# Antibody Fv design against D-alanine--poly(phosphoribitol) ligase subunit 2

The target is D-alanine--poly(phosphoribitol) ligase subunit 2 from Fournierella.

Target sequence: MNEAQFEQKVRCLLAEACGSSAALNEGADLLETGLLDSLALITLLAGLEDMGVEIQPTQVERDAFRTADSIAELCKTFARQAGVVV

Starting Fv, numbered sequentially along each chain: VH: QVQLQESGPGLVKPSETLSLTCTVSGGSITHFRRVFGWIRQPPGKGLEWIGSILLMWDPKYNPSLKSRVTISVDTSKNQFSLKMNSMTAADTAVYYCARQILYRNKGSPPGATLYVDYWGQGTLVTVSS VL: QSALTQPPSVSGAPGQRVAISCTGSSANSGAGFLVHWYQQLPRTAPKLLIYGNSKRPSGVPDRFSGSQSGTSASLVITGLQPEDEADYFCQSNEGGSADLVFGTGTKVTVL

Backbone model:
């Protein structure tokens, strides 16, 4: 799939994992607000794994999970490495 | 095949601390999708969730037990542990360690839950003077 | 913590069909209500029987089936066998959390 399609799927997955579309709001801090708690993070990573993108949380700086935009960039980087996106 | 084995004392005196260890074989405990925890069953009664540890560092506990329970992980030994303070006769039960897996429902509506895919054999802990 | 309600017991003759209900509260029954089932044979540990409402792990006979509708889930055993005599527990999560919630348990007796 192309990167735009992949990013759309990631943002949808993030909102589902957090249980709120507020997770997608511009500049929302998912860590400070607790929207991305441990269960939400496991859910996000499992959805990515099901798409062929494996990210172990110990491989990545915590700040990469702080906003929807930082998560999208992180996921695109791993997707390119896995050959999931062109 | 993944196996879970409880170890620890079968007899604990009232007011003392229970300490149990679960050894996991046939699989690593370090993957994010695998959640480890403890469940107990008083003789002749139902199942009670004690707690689980997410991402190897984020414990969640049954609110009724939270004040006296600690769950921890030793990744170098592929083990996780339960400590429960202030034991009473009401805590007499079979204690199971458990591996839990995230299930994602991708349908409508979407949802995610944890289920137990492997149980230990269970160890009877009796609280008696 | 909420419990999932199950009948205390059900019974059937060999070859018959039995059904076990698992009912959540309104807090447990919203979008994404997902139920898992465990079989506990006498003096043994529980074993996963059904996950995600209706999925069977490898090795579970197809005479066991699960379904969910609204606030309730059901485990159905067709072609009841003597070895199906056991306790059955449903399980879900406390709404939106990692906390496990077990059902009250159902004893199946084979007549």
């Amino acid at each position: 799939m192309n990167e735009a399609q992949f990013e759309q799927k990631v943002r949808c997955l993030l909102a589902e994992a957090c249980g709120s579309s507020a997770a997608l709001n511009e500049g929302a801090d998912l860590l400070e607000t607790g929207l991305l708690d441990s269960l939400a993070l496991i859910t996000l990573l499992a959805g990515l794994e099901d798409m062929g993108v494996e990210i172990q949380p110990t491989q990545v700086e915590r700040d990469a999970f702080r906003t929807a935009d930082s998560i999208a960039e992180l996921c695109k980087t791993f997707a390119r490495q896995a050959g999931v996106v062109v | 095949q993944v196996q879970l084995q409880e170890s620890g004392p079968g007899l604990v005196k009232p007011s003392e601390t229970l300490s149990l260890t679960c050894t996991v074989s046939g699989g690593s405990i370090t993957h994010f999708r695998r959640v480890f925890g403890w469940i107990r069953q008083p003789p002749g009664k139902g199942l009670e969730w004690i707690g689980s540890i997410l991402l190897m560092w984020d414990p969640k506990y049954n609110p009724s037990l939270k004040s006296r329970v600690t769950i921890s992980v030793d990744t170098s030994k592929n083990q996780f542990s339960l400590k429960m303070n202030s034991m009473t006769a009401a805590d007499t039960a079979v204690y199971y360690c458990a591996r839990q897996i995230l299930y994602r429902n991708k349908g409508s509506p979407p949802g995610a839950t944890l289920y137990v895919d492997y149980w230990g054999q269970g160890t009877l802990v009796t609280v008696s003077s | 913590q909420s419990a999932l309600t199950q009948p205390p017991s059900v019974s059937g003759a060999p070859g018959q069909r039995v059904a076990i209900s698992c009912t959540g509260s309104s807090a447990n029954s919203g979008a994404g209500f997902l139920v898992h089932w465990y079989q506990q044979l006498p003096r043994t540990a529980p074993k996963l029987l059904i996950y995600g409402n209706s999925k069977r792990p490898s090795g579970v006979p197809d005479r066991f089936s699960g379904s969910q509708s609204g606030t309730s889930a059901s485990l159905v055993i067709t072609g009841l066998q003597p070895e199906d005599e056991a306790d059955y527990f449903c399980q879900s999560n406390e709404g939106g959390s990692a906390d496990l919630v077990f059902g009250t348990g159902t004893k199946v007796t084979v007549l």

All structures and binding outcomes here are computed by a model, and none is measured.

## Step 1: H:F32I/L:S97K

The pair H:F32I/L:S97K scores below the starting design. (H: and L: mark the binder's heavy and light chains; residues without a prefix belong to the target.) In CDR-H1, the ring of H:F32 lies across I42, L45, A46, E49, Q56 and P57, whereas the smaller isoleucine reaches only L45, E49 and P57. Position L:97 in CDR-L3 just grazes L39 as either serine or lysine. Reduced coverage of the target is a plausible cause, though the two replacements are not tested separately.

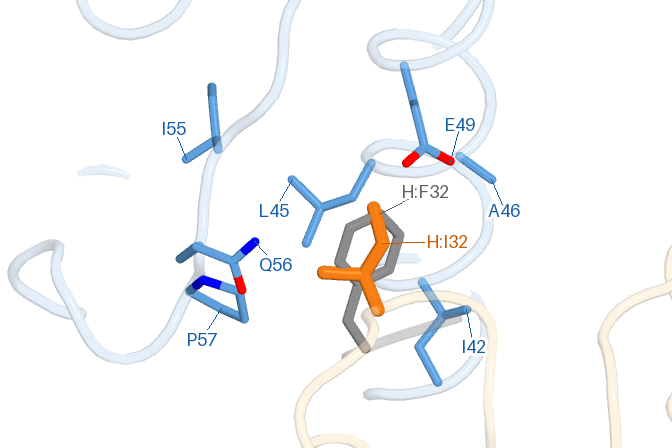
H:F32I, with the old side chain in gray, the new one in orange, and target residues including I42, L45, E49 and P57 in blue. Dashes in these pictures mark polar contacts in a single prediction; the text goes by what most predictions agree on, which may be fewer bonds.

## Step 2: H:L114H

H:L114H is predicted to bind much more weakly than the starting design. The CDR-H3 leucine rests against L39, while histidine makes no lasting contact, and H:R104 also leaves T43. A polar ring is probably a poor partner for this hydrophobic side chain, and new polar contacts to Q56 and E16 elsewhere do not compensate.

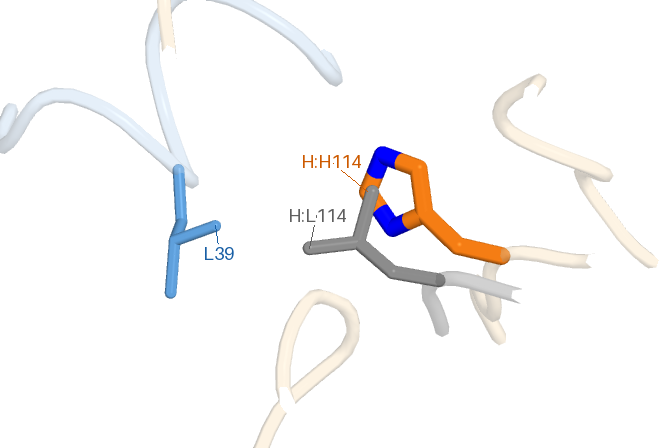
H:L114H beside target residue L39.

## Step 3: H:H31D/H:F32Y

With H:H31D/H:F32Y, the score is about unchanged. Aspartate drops the hydrogen bond from H:H31 to E49. Tyrosine keeps a ring against L45, Q56 and P57 and hydrogen-bonds to E49 and E54, but gives up I42 and A46. H:R33 also loses its salt bridge to D50. The gains and losses may roughly cancel.

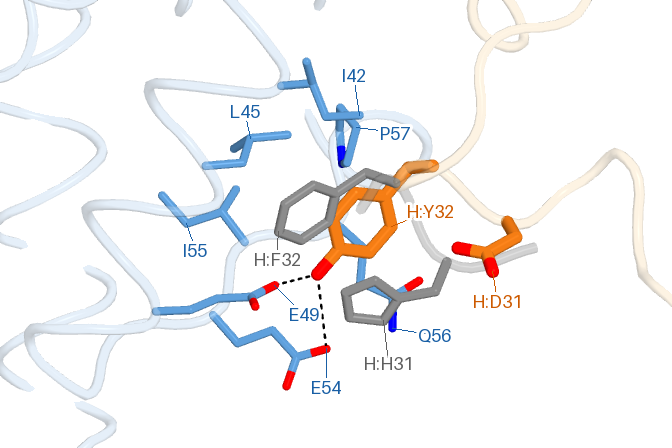
H:H31D/H:F32Y with target residues including L45, E49, E54 and P57.

## Step 4: H:R33P

H:R33P scores level with the starting design. Arginine forms salt bridges with E49 and D50, whereas proline sits against I42, L45 and A46. The neighboring H:R34 takes over the bridge to E49, which, along with the new nonpolar contacts, may explain why removing the charge is tolerated.

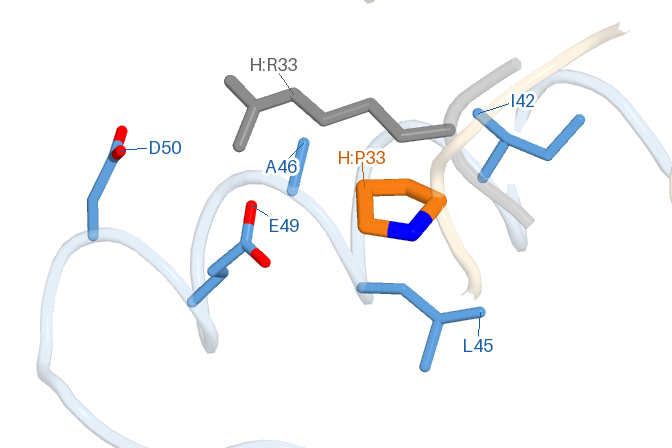
H:R33P with target residues I42, L45, A46, E49 and D50.

## Step 5: H:L54G

By the score, H:L54G is far inferior to the starting design. This CDR-H2 leucine covers S38, L39 and I42 on a target helix, and glycine has no side chain to do so. H:L55 loses S38 and H:F32 loses I42 as well, suggesting that bulk at H:54 both buries target surface and supports nearby contacts.

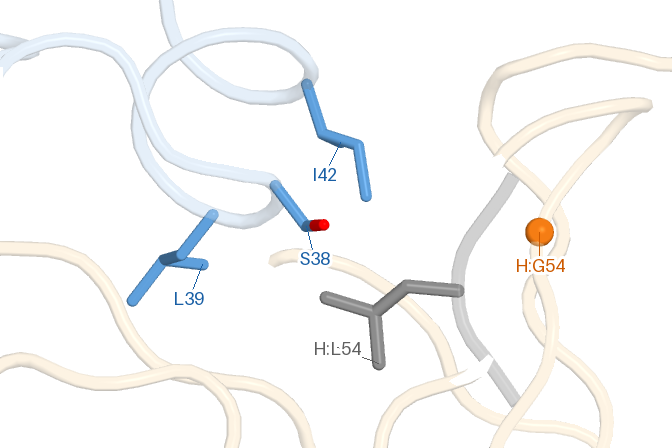
H:L54G with target residues S38, L39 and I42.

## Step 6: H:H31D/H:P110G

Predicted binding stays about the same with H:H31D/H:P110G. The hydrogen bond from H:31 to E49 disappears, as does the contact between H:P110 in CDR-H3 and E16. The pose shifts, bringing H:R33 to E54, H:L54 to L41 and H:L55 to T58. Together with step 3, this suggests that the H:H31 hydrogen bond is dispensable.

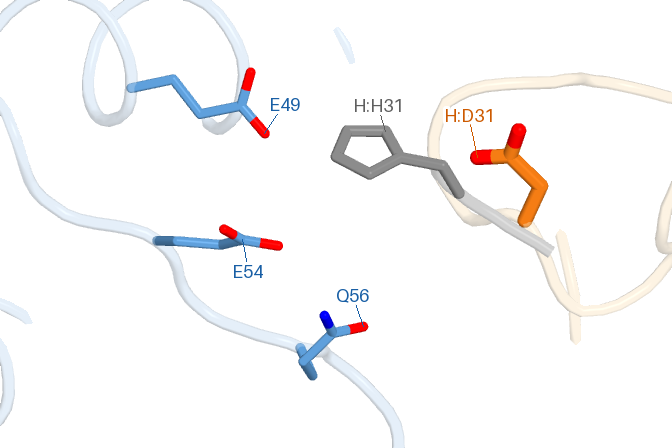
H:H31D with target residues E49, E54 and Q56.

## Step 7: H:R34Y

H:R34Y scores above the starting design and becomes the current lead. Neither side chain at this CDR-H1 position holds a consistent contact with the target. Elsewhere, H:R104 gains a salt bridge to E16 and leaves G47, but the same exchange occurs in step 1, where the score falls. The contacts therefore do not explain the gain; an effect on the shape of the loop is one possibility.

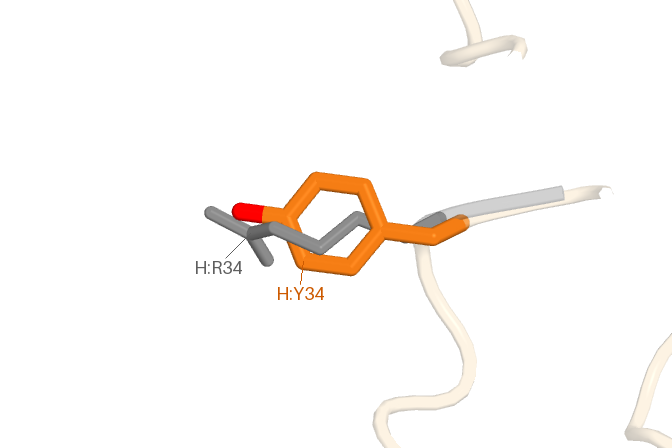
H:R34Y, with no target residue near enough to be drawn.

## Step 8: H:D58K

H:D58K is predicted to bind more weakly than the current lead. The CDR-H2 aspartate lies against S38 and hydrogen-bonds to it, while lysine only brushes R62, a like charge. H:M56 and H:W57 pick up contacts with R62, L31 and L36, but H:F32 loses I42 and A46, and H:L54 loses L39. Leaving S38 uncovered and loosening the hold on its helix probably outweigh those additions.

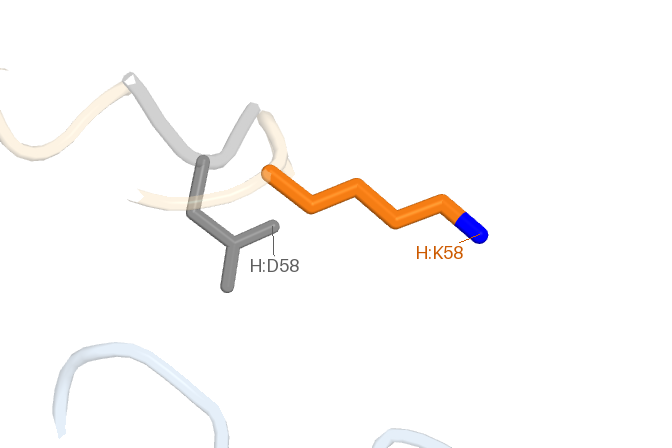
H:D58K, with the old binder superimposed on the new pose.

## Step 9: H:L54A/L:G96T

The combination H:L54A/L:G96T is inferior to the current lead by the score. Alanine loses L39 and only skims S38 and I42. Position L:96 in CDR-L3 remains at the fringe of L39 with either residue. Given step 5, the shortened H:54 side chain is the likelier cause, although threonine may contribute.

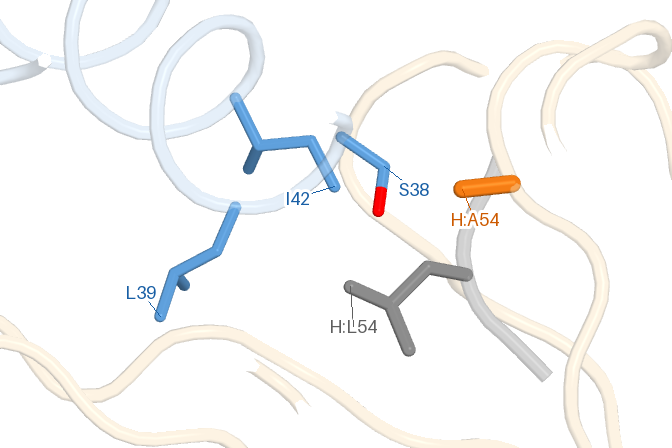
H:L54A with target residues S38, L39 and I42.

## Step 10: H:L54Y/H:D58L

H:L54Y/H:D58L is predicted to bind more tightly and takes over as the current lead, keeping H:R34Y. Tyrosine retains S38 and I42 and trades L39 for L41. Leucine at H:58 gives up the hydrogen bond to S38 and lies against D37, S38 and L41.

The pose shifts: H:W57 settles onto L31 and L41, and H:L55 onto P57, while H:F32 withdraws from I42, L45 and A46. CDR-H2 now gathers hydrophobic side chains around L41, which plausibly accounts for the gain. Neither replacement is tested alone, so the credit belongs to the pair.

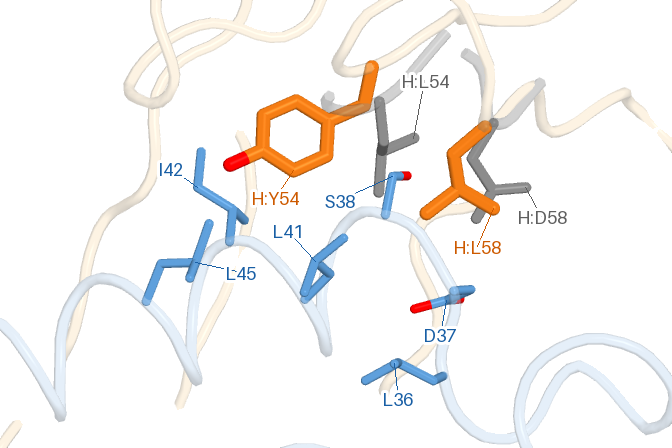
H:L54Y/H:D58L with target residues including D37, S38, L41 and I42, the old binder superimposed on the new pose.

## Step 11: L:S29F

L:S29F scores far below the current lead. This CDR-L1 position has no stable target contact before or after the replacement. Even so, H:W57 loses L31 and F65, and H:K60 no longer rests against D37. The bulky ring may disturb the binder's loops indirectly, but the contacts do not show how.

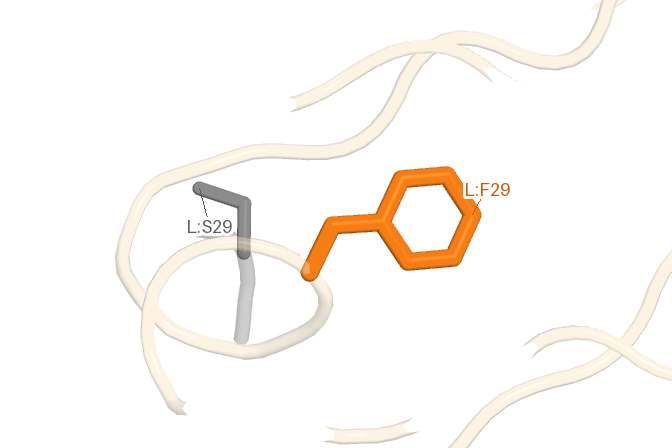
L:S29F, with no target residue near enough to be drawn.

## Step 12: L:G96Q

L:G96Q makes essentially no difference to the score. Glycine grazes L39, and glutamine adds only glancing contacts with E16, C18 and G19. This edge of the interface appears to have room for a longer polar side chain without rewarding it.

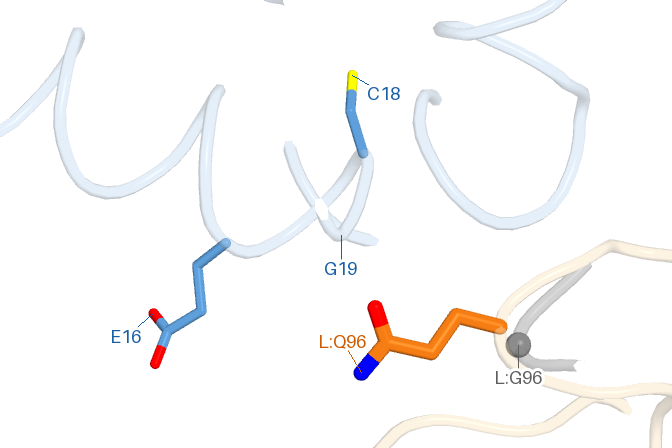
L:G96Q with target residues E16, C18 and G19.

## Step 13: H:Y54R

Much weaker binding is predicted for H:Y54R than for the current lead. Arginine keeps I42 but loses the tyrosine's contacts with S38 and L41. H:W57 also leaves L31, and H:K60 loses its salt bridge to D37. Length alone is evidently not enough at H:54: a flexible, charged side chain seems ill suited to this largely nonpolar patch.

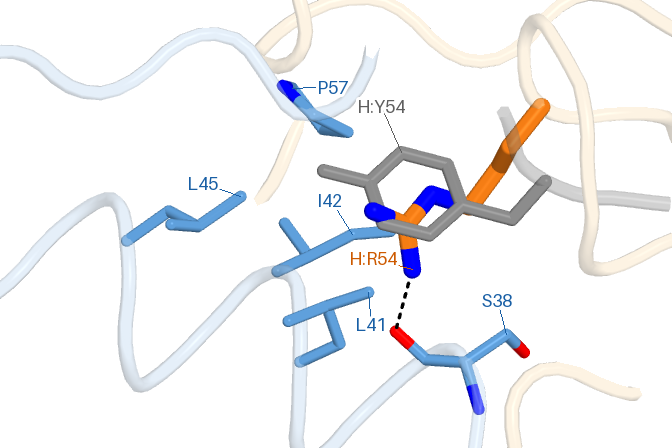
H:Y54R with target residues including S38, L41 and I42.

## Step 14: H:K60E/H:Q100L

The score for H:K60E/H:Q100L roughly matches that of the current lead. In CDR-H2, glutamate replaces the lysine's salt bridge to D37 with a close approach of like charges, but it also hydrogen-bonds to the S38 backbone. H:100 in CDR-H3 stays off the target, while H:F32 gains L45 and H:L55 gains L41. The salt bridge thus seems replaceable, at least in this combination.

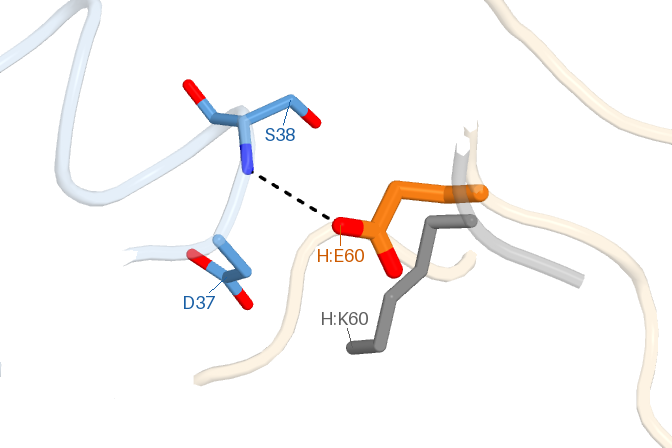
H:K60E with target residues D37 and S38.

## Step 15: L:A98V

L:A98V is far inferior to the current lead by the score. The CDR-L3 alanine sits against L39 while its backbone hydrogen-bonds to D37. Valine touches S38 and L39 but loses that bond, and the H:K60–D37 and H:W57–L31 contacts go too. The branched side chain probably crowds a close fit and displaces the binder from D37.

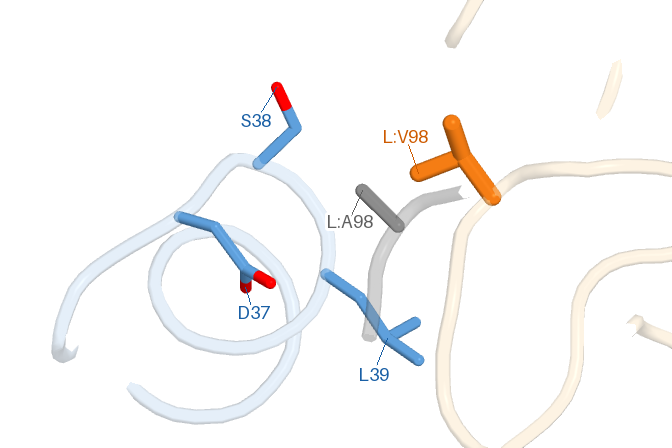
L:A98V with target residues D37, S38 and L39.

## Step 16: H:F32L/H:L114M

The double replacement H:F32L/H:L114M scores below the current lead. Phenylalanine contacts E49, E54 and P57 in this pose, and leucine retains only P57. Methionine preserves the contact between H:114 and L39, while H:W57 loses L31. As in step 1, removing the H:32 ring accompanies a drop, but a cost from methionine cannot be excluded.

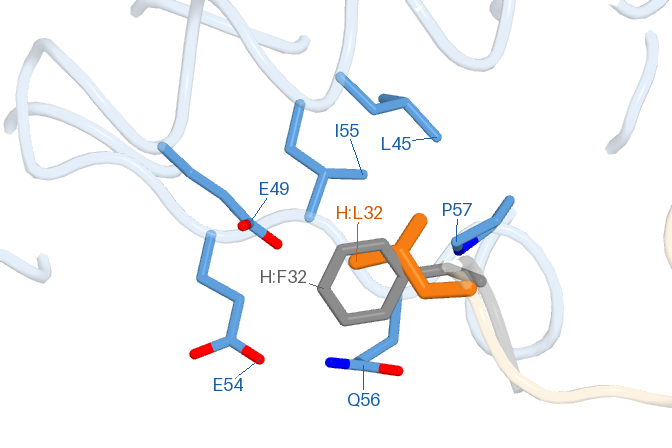
H:F32L with target residues including E49, E54 and P57.

## Step 17: H:Y34H/H:Y54N

H:Y34H/H:Y54N is predicted to bind far more weakly than the current lead. Histidine loses the faint contact that H:Y34 makes with I42 in this pose. Asparagine at H:54 leaves L41 and scarcely reaches S38 and I42, while H:L58 loses L41 and H:W57 loses R62. A small polar residue at H:54 fits the earlier pattern of losses there, though the share due to H:Y34H is unknown.

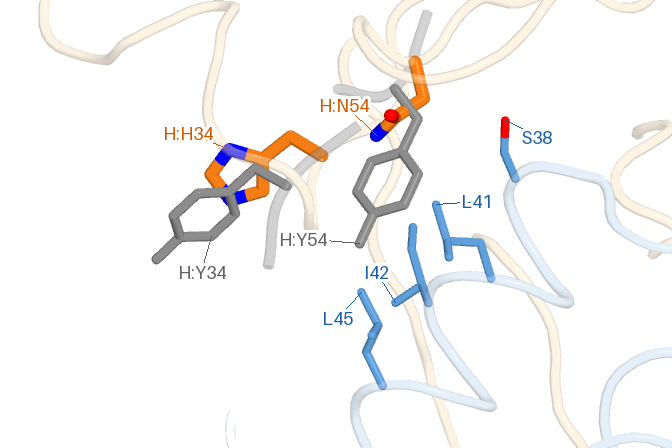
H:Y34H/H:Y54N with target residues S38, L41, I42 and L45.

## The final design

The best design is the lead from step 10, carrying H:R34Y/H:L54Y/H:D58L. It scores far above the starting design, and its interface is predicted with confidence.

Final sequence: VH: QVQLQESGPGLVKPSETLSLTCTVSGGSITHFRYVFGWIRQPPGKGLEWIGSIYLMWLPKYNPSLKSRVTISVDTSKNQFSLKMNSMTAADTAVYYCARQILYRNKGSPPGATLYVDYWGQGTLVTVSS VL: QSALTQPPSVSGAPGQRVAISCTGSSANSGAGFLVHWYQQLPRTAPKLLIYGNSKRPSGVPDRFSGSQSGTSASLVITGLQPEDEADYFCQSNEGGSADLVFGTGTKVTVL

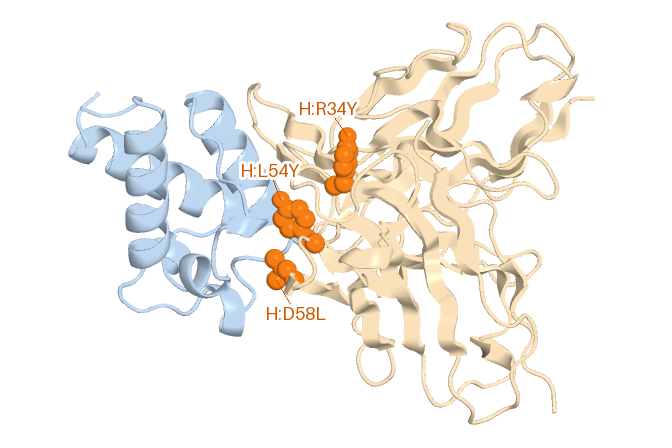
The whole final complex, with the target in pale blue, the binder in pale orange and the side chains that differ from the start as orange spheres.

## What the target wants from a binder

The predictions favor hydrophobic coverage of the helix bearing S38, L39, L41 and I42. H:54 does best with a large, mostly nonpolar side chain: leucine in the starting pose, or tyrosine paired with H:L58. Beside them, H:W57 spans L31, L41, R62 and F65, with H:L55 against P57 and H:L102 against I42. H:W57 is never replaced, but each later variant that loses its contact with L31 scores lower.

At L39, the model favors leucine at H:114 and a small residue at L:98, whose backbone can then reach D37. An aromatic ring appears preferable at H:32, although the evidence comes only from paired replacements. Tyrosine is favored over arginine at H:34 for reasons the contacts leave open.

Basic residues meet the acidic rim, with H:R33 at E49, H:R104 and H:K106 at D50, and H:K60 at D37. The bridges from H:33 and H:60 can be traded for other contacts with little predicted change.

The predictions argue against glycine, alanine, asparagine or arginine at H:54, histidine at H:114, lysine at H:58 and valine at L:98. They also disfavor phenylalanine at L:29, even though that position lies outside the interface.